# Editing a minibinder against ribosome-binding factor A

The starting design is an 81-residue minibinder that meets its target, ribosome-binding factor A from Rickettsiales, with three helices.

Starting design: HLSKKEREKREKMVRMANIHFDKGRRLKMQGKVKLFEKASLELLEELKENFNPTKKEILENVKRIEEILGYPLKGYEYLLN

Target: MTYQYKKPPTNRQLKVSELIKQEMAMIFAKGEIFLPELEKIPVTVTDVKISADLKISTIFINPLDDKIDKDLIKALNILAPEYRKKISNRINLKFSPQIRFQIDKFIDEKINIEKLFDKVNAN

Binder helix 1 spans the site, touching the target's N-terminal tail (Tyr3 to Pro9), the helix around Leu14, a strand bearing Asp47 and Lys49, and the C-terminal helix. Helix 2 lies against target Leu116 to Asn121, while helix 3 helps enclose target Tyr5.

Nothing here is measured in a lab: the structures and the effects of edits are all computational predictions. Each mutant is made from, and compared with, the current lead, meaning the best design so far. Edited residues always belong to the binder.

## Val14Phe

With Val14Phe, predicted affinity is higher. Valine in helix 1 rests against target Tyr3 and Tyr5, and phenylalanine keeps both while reaching Gln4. The larger hydrophobic side chain probably covers the tail more fully. This mutant becomes the current lead.

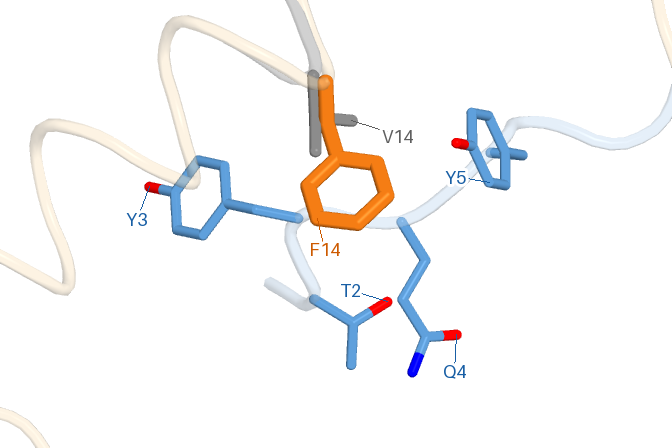
Val14Phe, with the old side chain in gray, the new one in orange, and target Thr2, Tyr3, Gln4 and Tyr5 in blue. Only one of the repeated predictions is pictured each time, with dashes for its possible hydrogen bonds; some don't hold up in repeat predictions, and the text doesn't count them.

## Phe14Ile, Arg25Tyr and Arg64His

Together, Phe14Ile, Arg25Tyr and Arg64His are predicted to strengthen binding. Each position keeps its target partners: Tyr3 to Tyr5 for residue 14, Pro8 and Pro9 for residue 25, and Tyr5 for residue 64. Aromatic rings often sit well on prolines, which may favor binder Tyr25, but the contacts single out no cause. All three edits are carried forward.

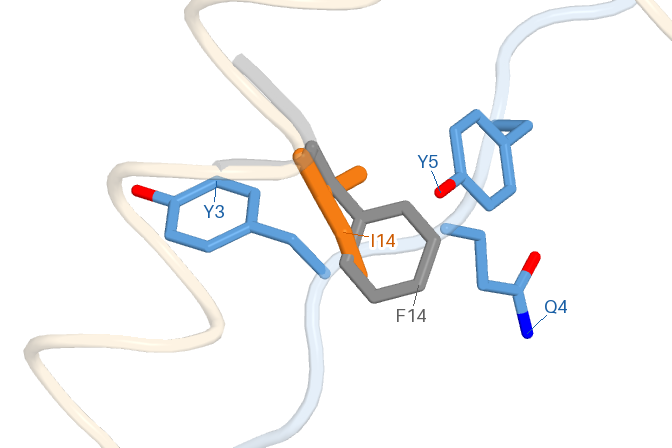
Phe14Ile beside target Tyr3, Gln4 and Tyr5.

## Glu11Ile

Glu11Ile leaves predicted affinity about the same. Either side chain leans from helix 1 onto target Tyr3, suggesting that this contact depends more on the carbon chain than on charge. The current lead keeps Glu11.

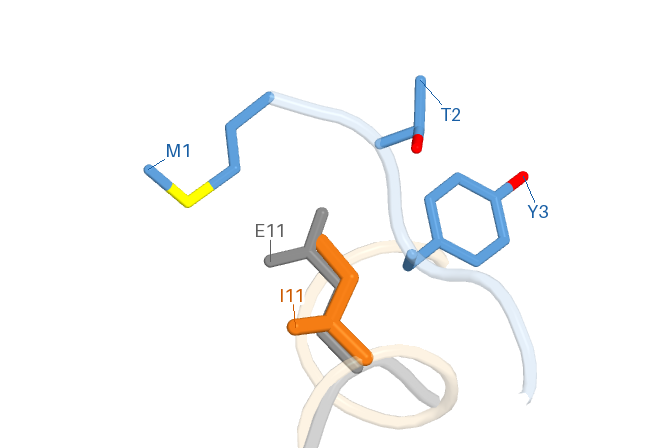
Glu11Ile with target Met1, Thr2 and Tyr3.

## Arg26Glu, Ala39His and Leu43Arg

Predicted affinity is much lower with Arg26Glu, Ala39His and Leu43Arg. Binder Arg26 forms salt bridges with target Glu18 and Asp47 and a hydrogen bond with Ser17. Glutamate finds no lasting partner, plausibly because those acids repel it. In helix 2, His39 touches target Leu116 and Val120 as well as Phe117, and Arg43 brings a charge against Leu116. Any of these could contribute, and none is kept.

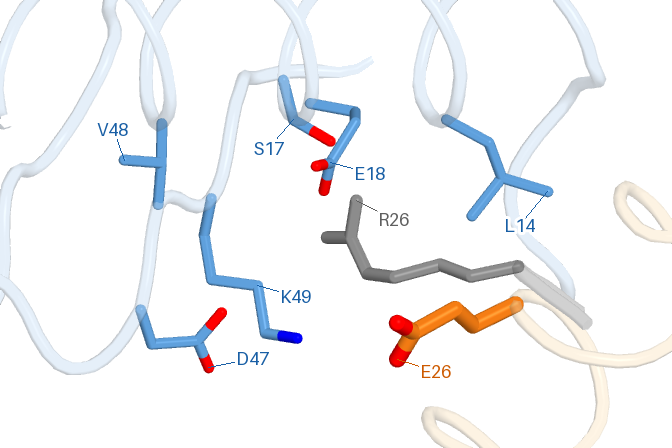
Arg26Glu with target residues including Ser17, Glu18 and Asp47.

## Arg7Lys, His20Phe and His64Gly

The combination of Arg7Lys, His20Phe and His64Gly is predicted to weaken binding. Position 7 gives up only a glancing contact with target Met1, and Phe20 retains histidine's contacts with target Ile113 and Phe117. Glycine at 64 has no side chain to lay on target Tyr5, and binder Ile14 loses both tail tyrosines, so a looser hold on the tail is a likely cause. The current lead stands.

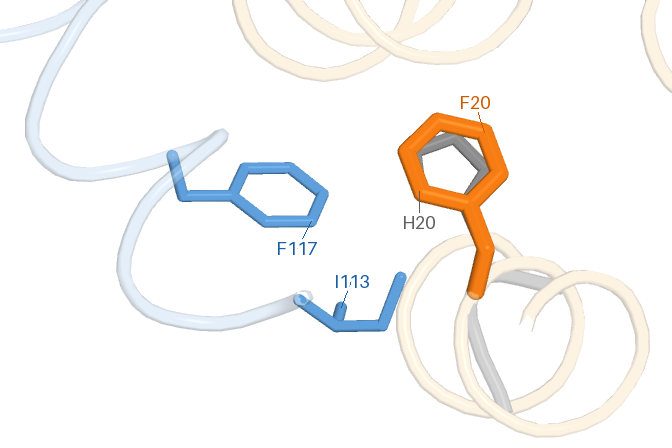
His20Phe next to target Ile113 and Phe117.

## His20Phe, Met29Glu and Glu60Ser

His20Phe, Met29Glu and Glu60Ser give lower predicted affinity. Position 20 again keeps its partners. Glu29 gains a salt bridge with target Lys15 but gives up methionine's contact with Leu14. In helix 3, Ser60 and its neighbor Asn61 stop packing against target Tyr5. The new charge pair apparently does not make up for the lost packing, and the edits are dropped.

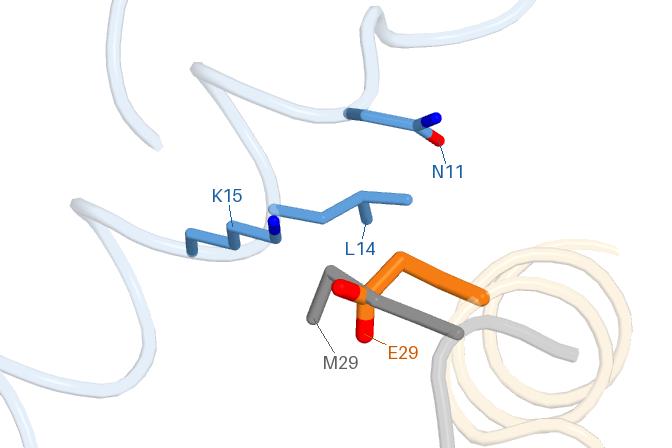
Met29Glu with target Asn11, Leu14 and Lys15.

## Arg15Leu and Asp22Tyr

Predicted affinity is higher with Arg15Leu and Asp22Tyr, both in helix 1. Leu15 stays on target Phe106 and trades arginine's salt bridge with Glu109 for packing against it. Binder Asp22 pairs with target Lys49 but sits near the like charge of Asp47, whereas tyrosine nestles among target Pro9, Leu14 and Lys49. Less repulsion and more buried surface may explain the gain, though neither edit is tested alone. Both enter the current lead.

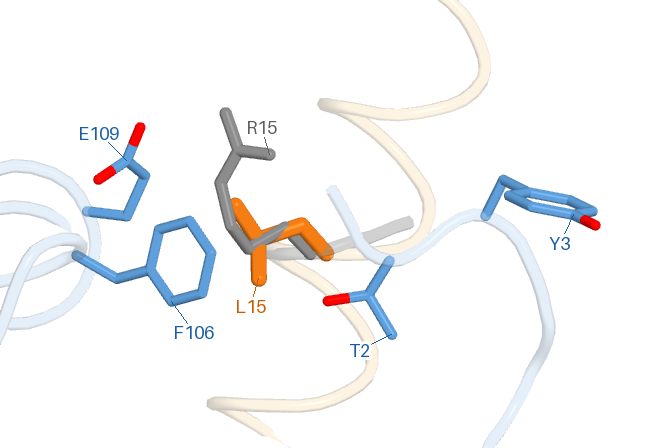
Arg15Leu with target Thr2, Tyr3, Phe106 and Glu109.

## Ala17Ser and Phe21Tyr

Ala17Ser with Phe21Tyr is predicted to weaken binding. In helix 1, Phe21 rests on target Tyr5 and Ala17 grazes it, but neither replacement holds a contact. Each edit adds a hydroxyl, which may be poorly accommodated beside that ring. Neither is retained.

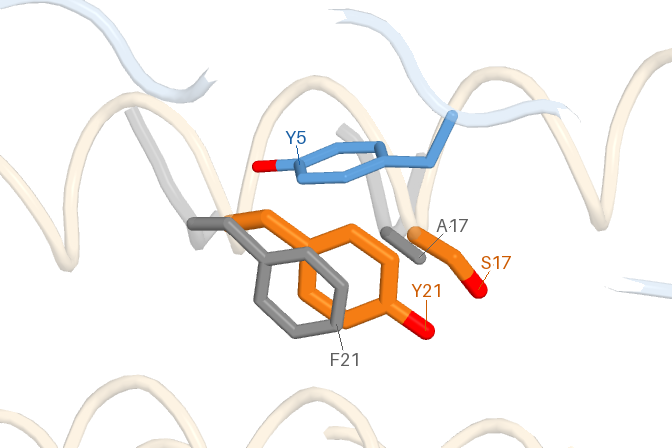
Phe21Tyr and Ala17Ser around target Tyr5.

## Glu11Asp and Glu42Asp

For Glu11Asp and Glu42Asp, predicted affinity is far lower. Binder Glu11 lies against target Met1 and Tyr3, while aspartate only brushes Met1. In helix 2, Glu42 spans target Leu116, Lys119 and Val120 and forms a salt bridge with the lysine; Asp42 loses the bridge and most of the packing. Both edits preserve charge while removing a methylene, so reach seems to matter. The glutamates stay.

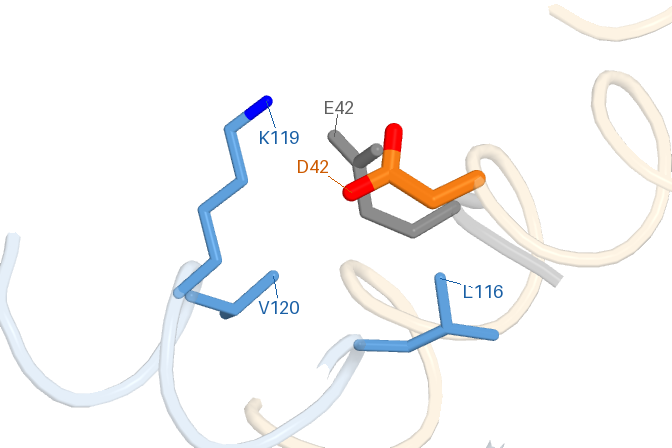
Glu42Asp beside target Leu116, Lys119 and Val120.

## Phe36Leu and His64Val

Phe36Leu and His64Val are predicted to weaken binding greatly. Leu36 in helix 2 actually makes fuller contact with target Phe117 than phenylalanine does. Val64, however, only skims target Tyr5, where histidine lies firmly, and binder Asn18 loses its hydrogen bond to the target's Gln4 backbone. The cost may therefore arise at the tail. The current lead is unchanged.

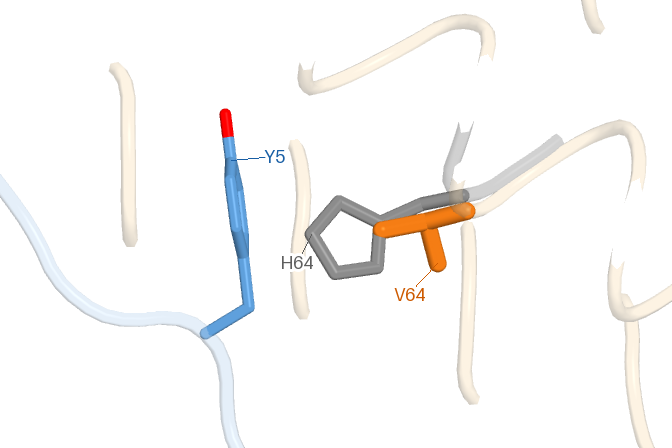
His64Val next to target Tyr5.

## Ala39Glu

On its own, Ala39Glu makes predicted affinity much lower. Alanine's methyl group in helix 2 sits directly against target Phe117. The mutant cannot be placed reliably on the target, so its contacts are unknown, but a long, charged side chain probably fits badly in this close hydrophobic spot. Ala39 stays.

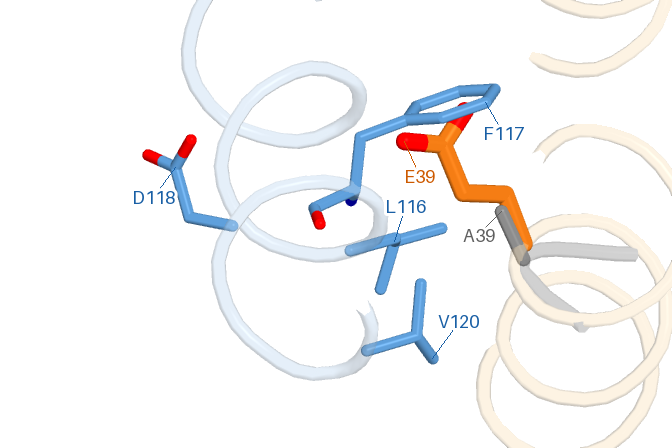
Ala39Glu laid onto the earlier design's pose, with target Leu116, Phe117, Asp118 and Val120.

## Met16Gly and Ile19Phe

Predicted affinity falls sharply with Met16Gly and Ile19Phe. Both original residues cover target Glu109 and Ile113. Glycine hardly reaches either, while phenylalanine keeps target Lys110 and Ile113 but exchanges Glu109 for Glu114, and the binder shifts position. Lost packing, a bulky ring and glycine's tendency to destabilize helices could all contribute. The pair is discarded.

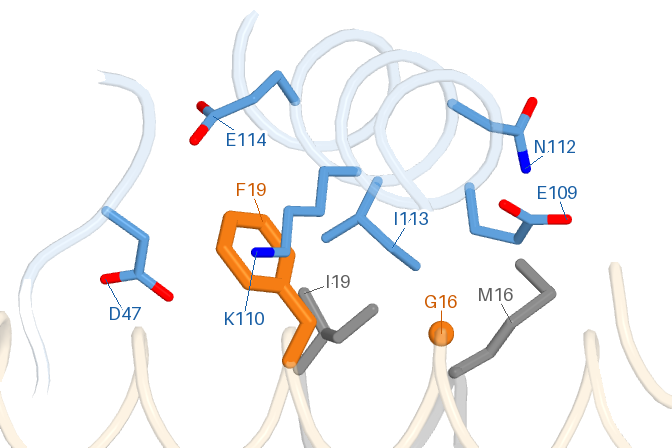
Ile19Phe and Met16Gly with target residues including Glu109, Lys110, Ile113 and Glu114.

## Met29Thr and Leu43Met

The mutant carrying Met29Thr and Leu43Met has lower predicted affinity. Met29 extends from helix 1 to target Asn11, Leu14 and Lys15, whereas threonine makes only faint contact with the first two. Position 43 keeps target Leu116, so the shorter side chain at 29 is the likelier cause. Neither edit is adopted.

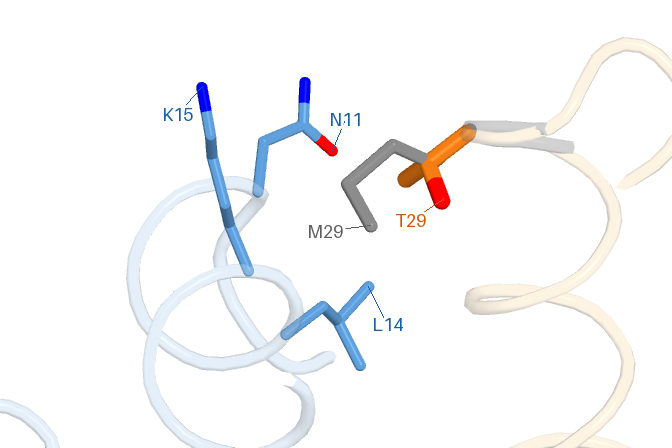
Met29Thr beside target Asn11, Leu14 and Lys15.

## Ile14Lys, Leu35Lys and Glu60Lys

Ile14Lys, Leu35Lys and Glu60Lys are predicted to weaken binding severely. In the current lead, Ile14 and Glu60 both touch target Tyr5, and Leu35 covers target Phe117 and Asn121. No dependable arrangement emerges for the mutant. Burying lysines in these aromatic patches is plausibly costly, although their effects cannot be separated. All three are dropped.

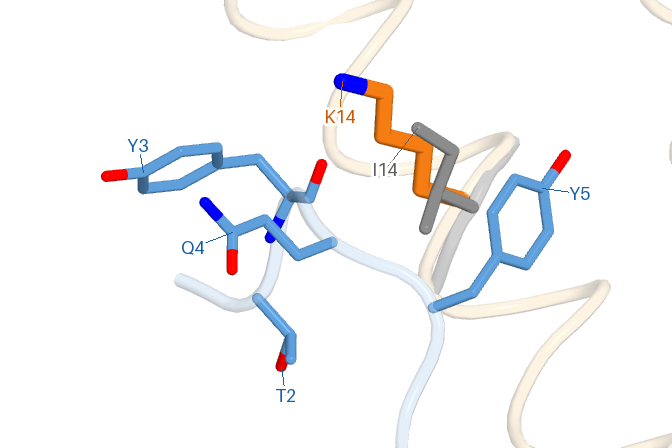
Ile14Lys laid onto the earlier design's pose, with target Thr2 to Tyr5.

## Arg26Tyr and Ala39Leu

With Arg26Tyr and Ala39Leu, predicted affinity is far lower. Binder Arg26 pairs with target Asp47 and hydrogen-bonds to the Val48 backbone. The mutant sits differently, with Tyr26 on another patch (target Leu35, Leu38, Ile41, Leu72 and Ala75) and Leu39 lacking alanine's contact with target Phe117. The new contacts probably reflect loss of the original fit. The current lead remains.

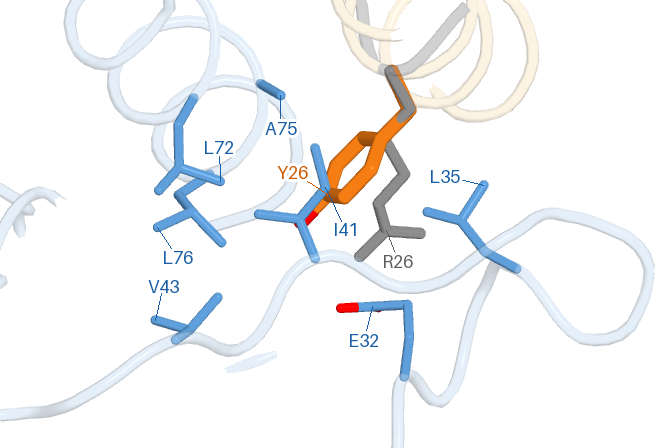
Arg26Tyr, with the old binder laid onto the new pose, near target Leu35, Ile41, Leu72 and Ala75.

## Lys23Met and Ala39Leu

Pairing Lys23Met with Ala39Leu is predicted to weaken binding greatly. Lys23 in helix 1 lies along target Phe117 and forms a salt bridge with Glu114, which methionine cannot do. Leucine at 39 may crowd that same phenylalanine, but the mutant's placement is too uncertain to tell. Neither edit is kept.

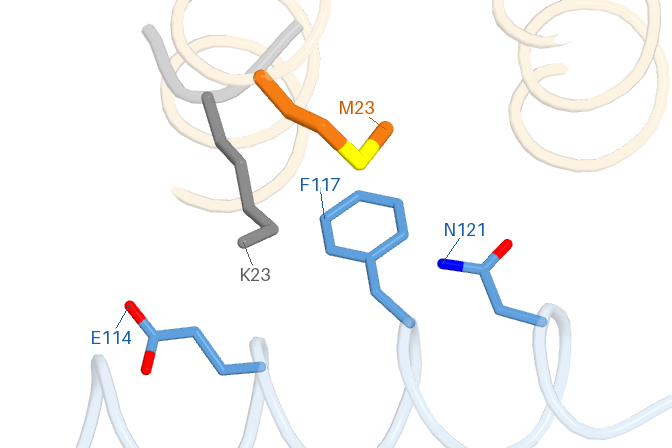
Lys23Met with target Glu114, Phe117 and Asn121.

## Ile14Trp and Lys38Asn

Predicted affinity is much lower for Ile14Trp and Lys38Asn. Asn38 preserves lysine's contact with target Val120. Trp14, however, loses isoleucine's hold on target Tyr3 to Tyr5, and binder Asn18 lets go of target Lys6. Since valine, phenylalanine and isoleucine all fit here, tryptophan may simply be too large. The edits are not carried forward.

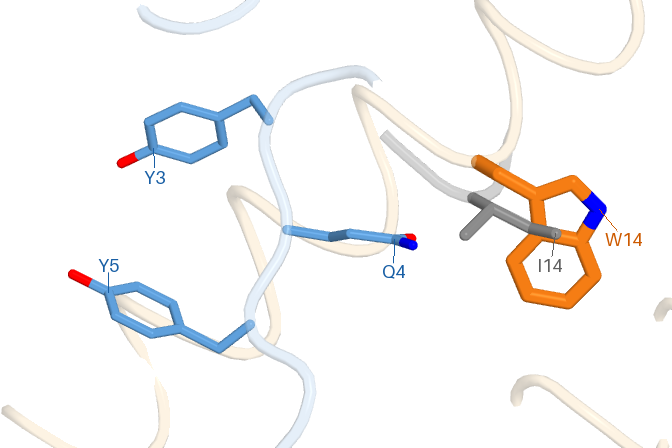
Ile14Trp beside target Tyr3, Gln4 and Tyr5.

## Val14Ile, Arg15Leu, Asp22Tyr, Arg25Tyr and Arg64His together

The best design overall differs from the start by these five edits, and its predicted affinity is much higher. Its interface is modelled with confidence.

Final design: HLSKKEREKREKMILMANIHFYKGYRLKMQGKVKLFEKASLELLEELKENFNPTKKEILENVKHIEEILGYPLKGYEYLLN

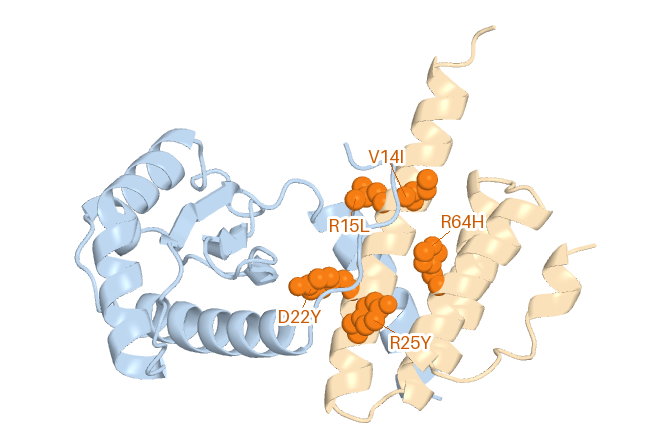
The whole final complex, with the target in pale blue, the binder in pale orange and side chains that differ from the start as orange spheres.

## What this target wants from a binder

At the target's tail, the predictions favor enclosing Tyr5 with a hydrophobic residue at binder position 14, such as isoleucine or phenylalanine, supported by Phe21, Glu60, Asn61 and His64. Binder Asn18 supplies hydrogen bonds to the tail's backbone, while position 11 accepts glutamate or isoleucine. Nearby, they favor binder Tyr22, Tyr25 and Met29 over the target's prolines and Leu14, with binder Arg26 facing target Asp47.

Along the target's C-terminal helix, the favored design uses nonpolar binder side chains at 15, 16, 19, 27, 35 and 43, with a small alanine at 39 against target Phe117. Long charged residues, binder Lys23 and Glu42, reach target Glu114 and Lys119.

The predictions argue against enlarging binder Ala39, placing lysine or tryptophan at 14, adding hydroxyls at 17 and 21, and shortening the side chains at 16, 29, 42 and 60 or trimming His64. Only Val14Phe, Glu11Ile and Ala39Glu are tested alone, so the other preferences are inferred from combined edits and modelled contacts.